A binder for this site on a POTRA domain-containing protein from an Acidobacteriota bacterium has to satisfy two kinds of chemistry at once. The surface, built mostly from strands, mixes hydrophobic side chains, which favor burial, with acidic ones, which are costly to take out of water unless they find a polar partner.

The target sequence is: MLRTFRAHETVIIFCMLFLIGHSQQAQEVPSEEHIDSVMAAKVASIKEYGLRETESSSEMSTRFSEEEIARFLSDSNHMPNSVRDIEIALARDNRFIASSVIDLDRIEVPRSDDLLNPMNYLQGQLPMVMEAKVYSETGRGRLEIERVELAGIELPDVLVREMIARYTRSANNPDGWDIDAFYVFPYRIEEVRVDSGEVIVVQ

The starting binder is a nanobody (VHH): QVQLQESGGGLVQAGGSLRLSCAASGSLSRLFEVTWYRQAPGKQREWVATMSRRGSTYYASSVEGRFTLSRDNAKNTVYLQMNSLKPEDTAVYYCNLLLGIDQYWGQGTQVTVSS

In silico complex, binder last:
Amino acid sequence: MLRTFRAHETVIIFCMLFLIGHSQQAQEVPSEEHIDSVMAAKVASIKEYGLRETESSSEMSTRFSEEEIARFLSDSNHMPNSVRDIEIALARDNRFIASSVIDLDRIEVPRSDDLLNPMNYLQGQLPMVMEAKVYSETGRGRLEIERVELAGIELPDVLVREMIARYTRSANNPDGWDIDAFYVFPYRIEEVRVDSGEVIVVQ
Amino acid sequence: QVQLQESGGGLVQAGGSLRLSCAASGSLSRLFEVTWYRQAPGKQREWVATMSRRGSTYYASSVEGRFTLSRDNAKNTVYLQMNSLKPEDTAVYYCNLLLGIDQYWGQGTQVTVSS
């Protein structure tokens, strides 16, 4: 079963690293004229291309820098208040690493019945790192999460999947995001690539 | 191809200080993250401290207020200043650098705190 991404969700797919809930209320961003105008223009260009009534034969590519993606993810209420200080490094072969700080005092984290599990003793503001790879086929994509660490402790895949689903639930997606699923790109996006220092959206 | 050389470990009395260094053979311009870990004999590796690319620092609760991360980009070196050392700080300390997505480890330096 295929699922559809929105344009901003396509950009954000790389950075749902930190269990993001999307916020539709990111309207007040003081002194962010440069970020908003650059990102808004790029997103508008993607939407305009995809919504044209007449199909174009010429390919269009839109490029996003590491800084643009990190700023977009950090700049608004797109993220839970428990997640901040987002950084991203983009590498060849569709790979990337993202980091943030997670405030465990602001989220509900499942605790293990195993009293020796170090996750039971973590508290406060802790660094999280996610390494992932983008798979992109004609018109659809998914993330493969290679690892997630919280304060240097690698999280089990089951916990990572549960946290992603929990924090991506919405009225239109009551089960949350399924990291294993391919999602259909909106706006006639054919491919999303990650190369050194950039994300490339191909239409 | 980037090599890390750790130094600064040794024997010190409780209450003393040491500064660990982690010198990289190449530029830190692509530094994404610095992490220090430690491992005492018979125990699992423990996270100690992390510095982000922008210089924000985070510490394990057991060392917060006593240990400080810093870096010197001109020397391609990161530092862990360890003050008010306790016998419980005795371990082999490892630095880990992410340069872009590439991970590099030092070989470790022994820190021994006598009571």

Residues are numbered sequentially along each chain, not by an antibody scheme. Every structure and outcome here comes from computation, and none from measurement.

In the starting model, binder F32 in CDR1 lies across target E87, I88, A89, I97, A98 and S99. From CDR2, R53 and R54 form salt bridges with target glutamates, and Y58 hydrogen bonds to target D85. From CDR3, L98 and I101 meet the hydrophobic patch around target I97. This design is the first parent sequence, and a variant replaces the parent only by outranking it.

Carrying T50S, Y58R and I101Q, the binder of the first step is predicted to bind less well than the parent sequence. In the parent, T50 rests on target P127, Y58 engages target D85 and V101, and I101 covers target A91, R95, F96 and I97. The variant cannot be placed reliably, so its contacts are unknown. All three changes reduce hydrophobic character, a plausible cause of the loss.

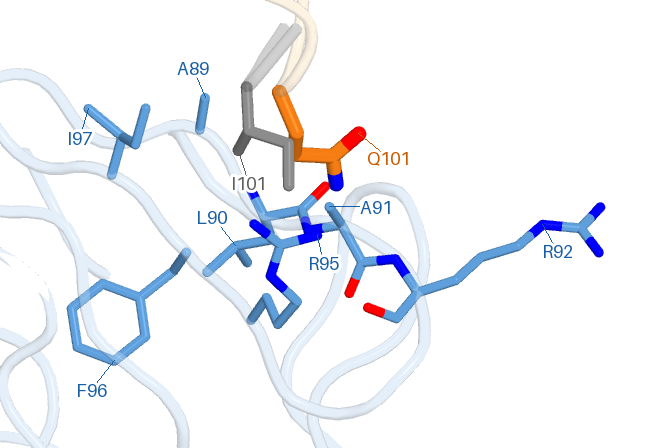
Close-up of I101Q laid onto the parent's pose, with the old side chain gray, the new one orange and target residues, including A91, F96 and I97, blue. Dashes in these pictures mark polar contacts in a single prediction; the discussion ignores those that don't recur across predictions.

With E33Q introduced, the predicted affinity rises sharply, and the variant becomes the parent sequence. Glutamate and glutamine alike only graze target S99 and V129, so contacts do not explain the gain. Since the two are nearly the same shape, a reasonable inference is that removing a negative charge makes this position easier to bury against an acidic surface.

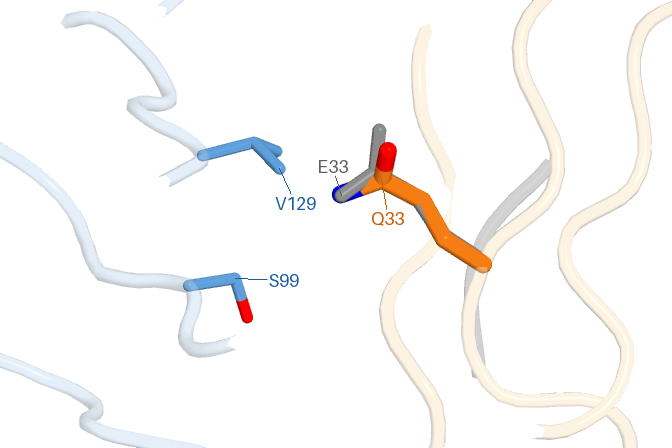
Close-up of E33Q beside target S99 and V129.

Introduced into the parent sequence, T50F, L98F, G100K and I101V produce a large loss in modelled binding. Bulkier side chains replace those at target P127 and I97, a lysine replaces the glycine near target A89, and binder residue 101 gets shorter. No dependable pose emerges, so crowding is only a possible explanation.

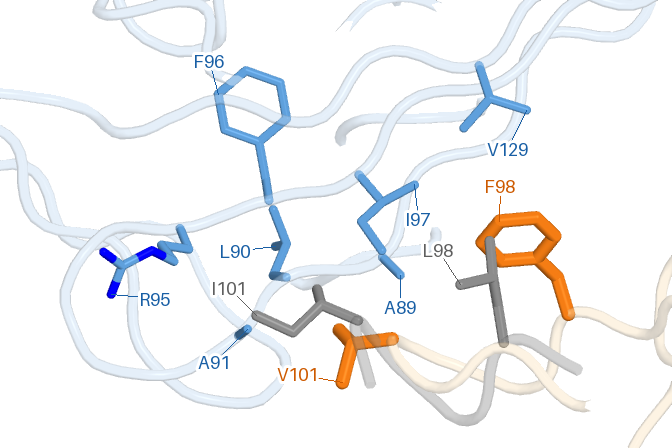
Close-up of I101V and L98F with target A89, A91, F96, I97 and V129.

The computed outcome of F32Y, R54G, Y58F and I101T is much weaker engagement of the target. Binder G54 gives up the salt bridges to target E67 and E87, and F58 lacks the hydroxyl that bonded to target D85. Binder Y32 hydrogen bonds to target E66 but covers less of the strands, while T101 loses target R95 and F96. The pose shifts, and new contacts, including a salt bridge from binder R30 to target E66, apparently fail to compensate.

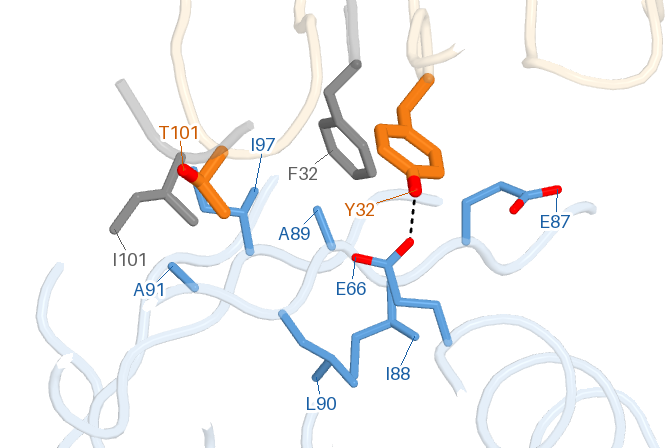
Close-up of F32Y and I101T with target E66, E87, A89, A91 and I97.

In summary, the next step, Q33H, is a predicted setback. Histidine packs against target V129, which glutamine merely brushes, so added contact does not by itself make a better design. Both residues are mostly neutral, which suggests that shape or hydrogen bonding matters here as well as charge. The parent keeps Q33.

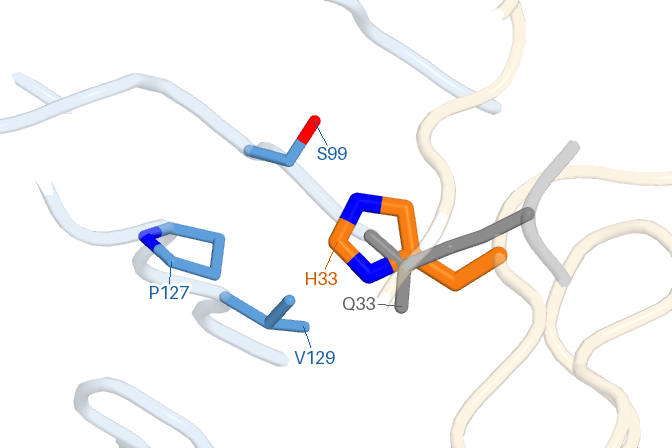
Close-up of Q33H with target S99, P127 and V129.

The variant with R53Y, Y58W and L98F is expected to lose a great deal of affinity. In the parent, R53 pairs with target E66 and hydrogen bonds to the backbone of target I88. Tyrosine cannot supply that charge, and tryptophan lacks the hydroxyl that binder Y58 offers to target D85. These losses may matter, but the model gives no trustworthy placement in which to check them.

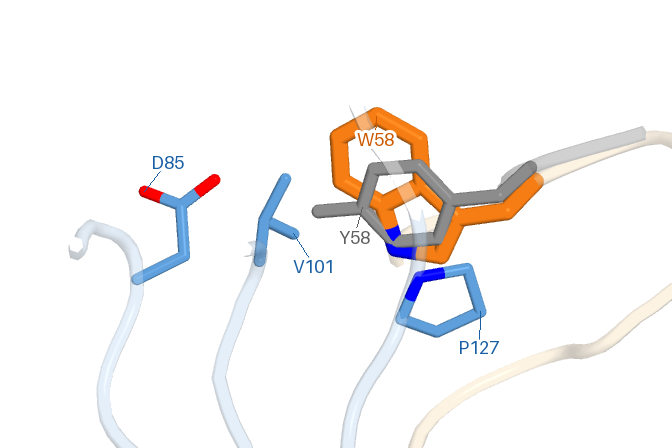
Close-up of Y58W laid onto the parent's pose, with target D85, V101 and P127.

Carrying Q33N, G100D and I101T, the binder is severely impaired in predicted binding, and its pose is uncertain. The changes shorten the amide near target S99, add a negative charge near target A89 and put a hydroxyl where isoleucine covered target A91 and I97. A more polar CDR3 probably suits this patch poorly, though no change is isolated.

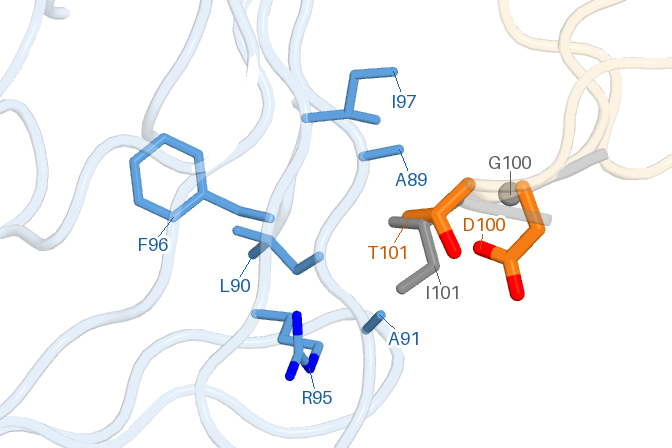
Close-up of I101T and G100D with target A89, A91, F96 and I97.

With F32L, R54Y, L98T and I101D introduced, the computed affinity falls. The nanobody adopts a different pose, in which L32, T98 and D101 make no lasting contact and Y54 leans on target R147, where R54 had paired with glutamates. Stripping hydrophobic side chains from CDR3 and charge from CDR2 may leave too little to hold the original arrangement.

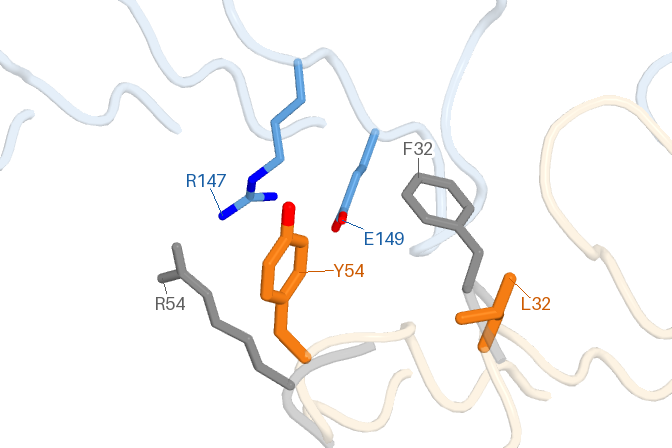
Close-up of F32L and R54Y with the parent laid onto the new pose, beside target R147 and E149.

Introduced into the parent sequence, T50V, L98P and I101L produce a steep drop in predicted binding. Binder V50 still meets target P127, but residue 98 moves from target I97 to V129, and L101 retains only target R95. The pose shifts, and binder R53 loses its bonds to target E66 and I88. Proline restricts the backbone and could be distorting CDR3.

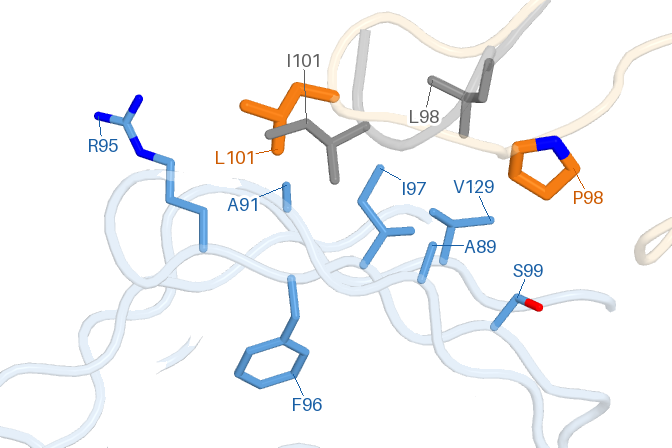
Close-up of I101L and L98P with target A91, R95, I97 and V129.

The modelled outcome of R53K, S56N and I101L is a large improvement, and all three pass into the parent sequence. Binder K53 keeps the salt bridge to target E66 and lies against target E87, giving up the backbone bond to I88. Binder N56 hydrogen bonds to target D85, where serine had no stable contact. Binder S52 now bonds to D85 too, and R54 gains a backbone hydrogen bond with target E87. This richer polar network may underlie the gain, although the credit cannot be divided. Binder L101 covers the same patch as isoleucine did, which suggests that the previous loss owed more to the changes that accompanied it.

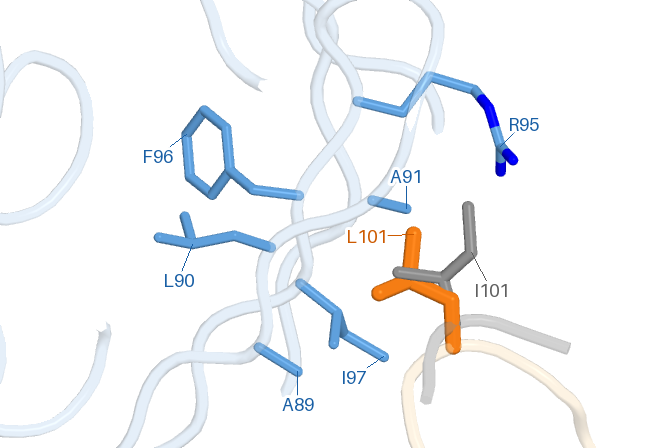
Close-up of I101L with target A89, A91, R95, F96 and I97.

Taken together, R54Y, Y58F, G100K and L101R amount to a major predicted setback. The parent's R54 forms salt bridges with target D85 and E87 and bonds to the backbone of target I86, while its L101 lies on a largely nonpolar patch. The variant has no reliable pose. It seems to remove positive charge where there are acidic partners and add it where they are scarce.

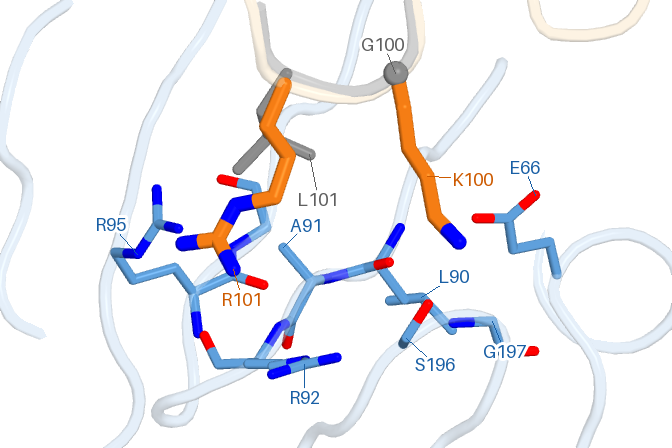
Close-up of L101R and G100K laid onto the parent's pose, with target E66, A91, R92, R95 and F96.

The variant with F32Q, R54W and Y58F is expected to bind far more weakly. It gives up the ring lying over target A89 and I97, the charge facing target D85 and E87, and the hydroxyl bonded to D85. Any of these could contribute, and the new side chains cannot be located with confidence.

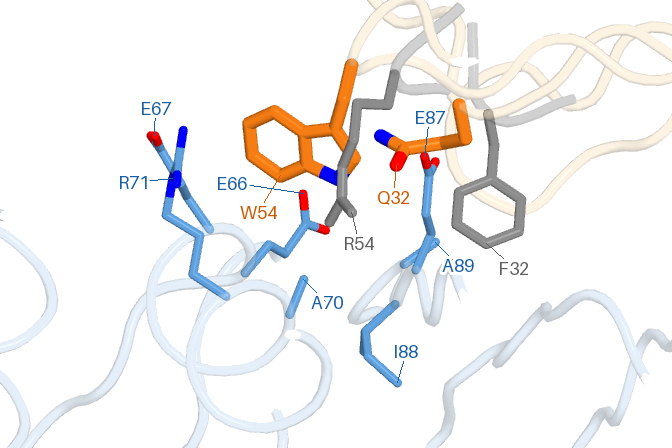
Close-up of F32Q and R54W with target E66, E67, E87, I88 and A89.

Carrying F32N, S52G, R54K and Y58F, the binder is predicted to be greatly impaired relative to the parent sequence. Lysine preserves the charge at binder position 54, but S52 and Y58 both lose the hydroxyls that bonded to target D85, and a small amide replaces the broad packing of F32. With no credible pose, the lesson is only that keeping this charge is not enough.

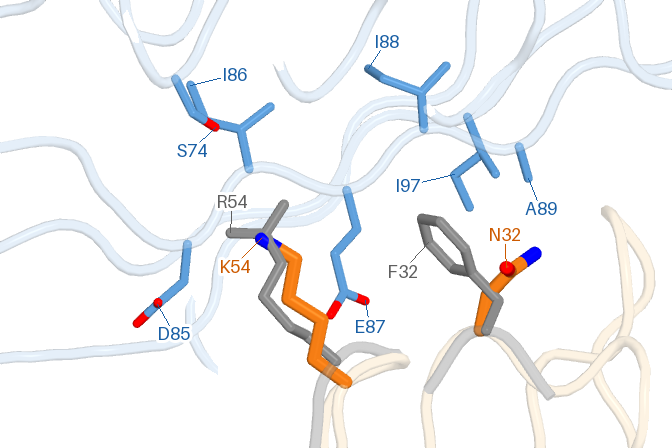
Close-up of F32N and R54K with target D85, I86, E87, A89 and I97.

With L31V, F32L, S52A and Q103F introduced, the predicted affinity rises, giving a new parent sequence. Binder Q103 hardly reached target R147, whereas F103 packs against target I97 and V129. Binder L32 keeps target E87, I88, A89 and S99 but lets go of I97 and A98. Binder A52 trades a hydrogen bond to target D85 for packing, and residue 31 still makes no steady contact.

Elsewhere, binder R30 takes over the salt bridge to target E66 from K53, and Q33 settles on target S99 and bonds to the backbone of S100, while binder R54 loses some contact with target E87. Wider hydrophobic coverage by F103 is a plausible source of the gain, but it is not tested alone.

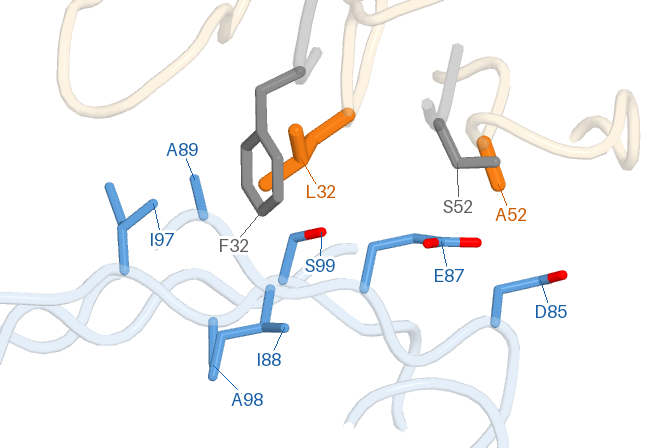
Close-up of F32L and S52A with target D85, E87, I88, A89 and S99.

Introduced into the parent sequence, L32F, R54H, Y58F and G100V produce a heavy loss in computed binding, with no well-defined pose. Phenylalanine served at binder position 32 in earlier parents, so suspicion falls more on removing the arginine paired with target E87, dropping the hydroxyl bonded to target D85, or replacing the flexible glycine near target A89 and I97.

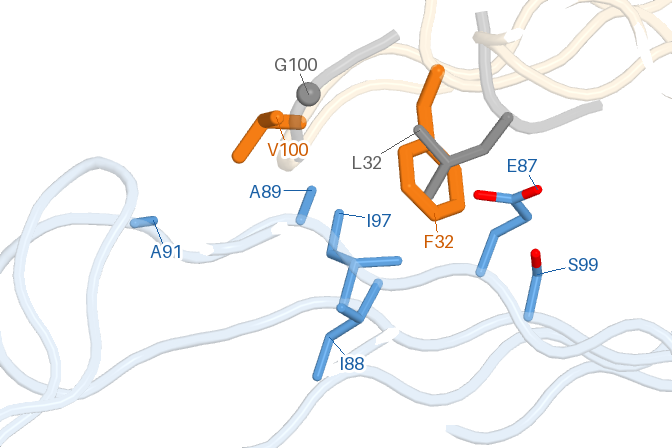
Close-up of L32F and G100V with target E87, A89, A91, I97 and S99.

The best design overall comes from the fourteenth step. It carries L31V, F32L, E33Q, S52A, R53K, S56N, I101L and Q103F, has a confidently modelled interface, and is predicted to bind far better than the starting nanobody.

Its sequence is: QVQLQESGGGLVQAGGSLRLSCAASGSLSRVLQVTWYRQAPGKQREWVATMAKRGNTYYASSVEGRFTLSRDNAKNTVYLQMNSLKPEDTAVYYCNLLLGLDFYWGQGTQVTVSS

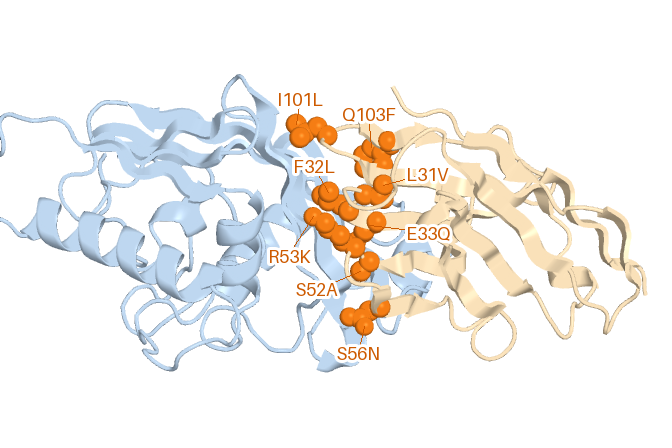
The whole final complex, with the target pale blue, the binder pale orange and the side chains that differ from the start as orange spheres.

The predictions favor a binder that answers each part of this surface in kind. Against the target's acids, they favor positive charges and hydrogen bond donors: binder R30 at target E66, K53 and R54 at target E87, and N56 and Y58 at target D85. Against the target patch formed by A89, A91, I97 and V129, they favor hydrophobic side chains: leucine or phenylalanine at binder position 32, leucine at 98, leucine or isoleucine at 101 and phenylalanine at 103. Binder Y37, W47 and T50 complete the interface around target G152 and P127. The clearest preference, because it is tested alone, is for glutamine over glutamate or histidine at binder position 33.

The predictions disfavor every variant that replaces binder T50, R54, Y58, L98 or G100, or that puts a polar or charged residue at position 32 or 101. Those changes always come with others, so they are best treated as risks to avoid, with their individual costs unknown.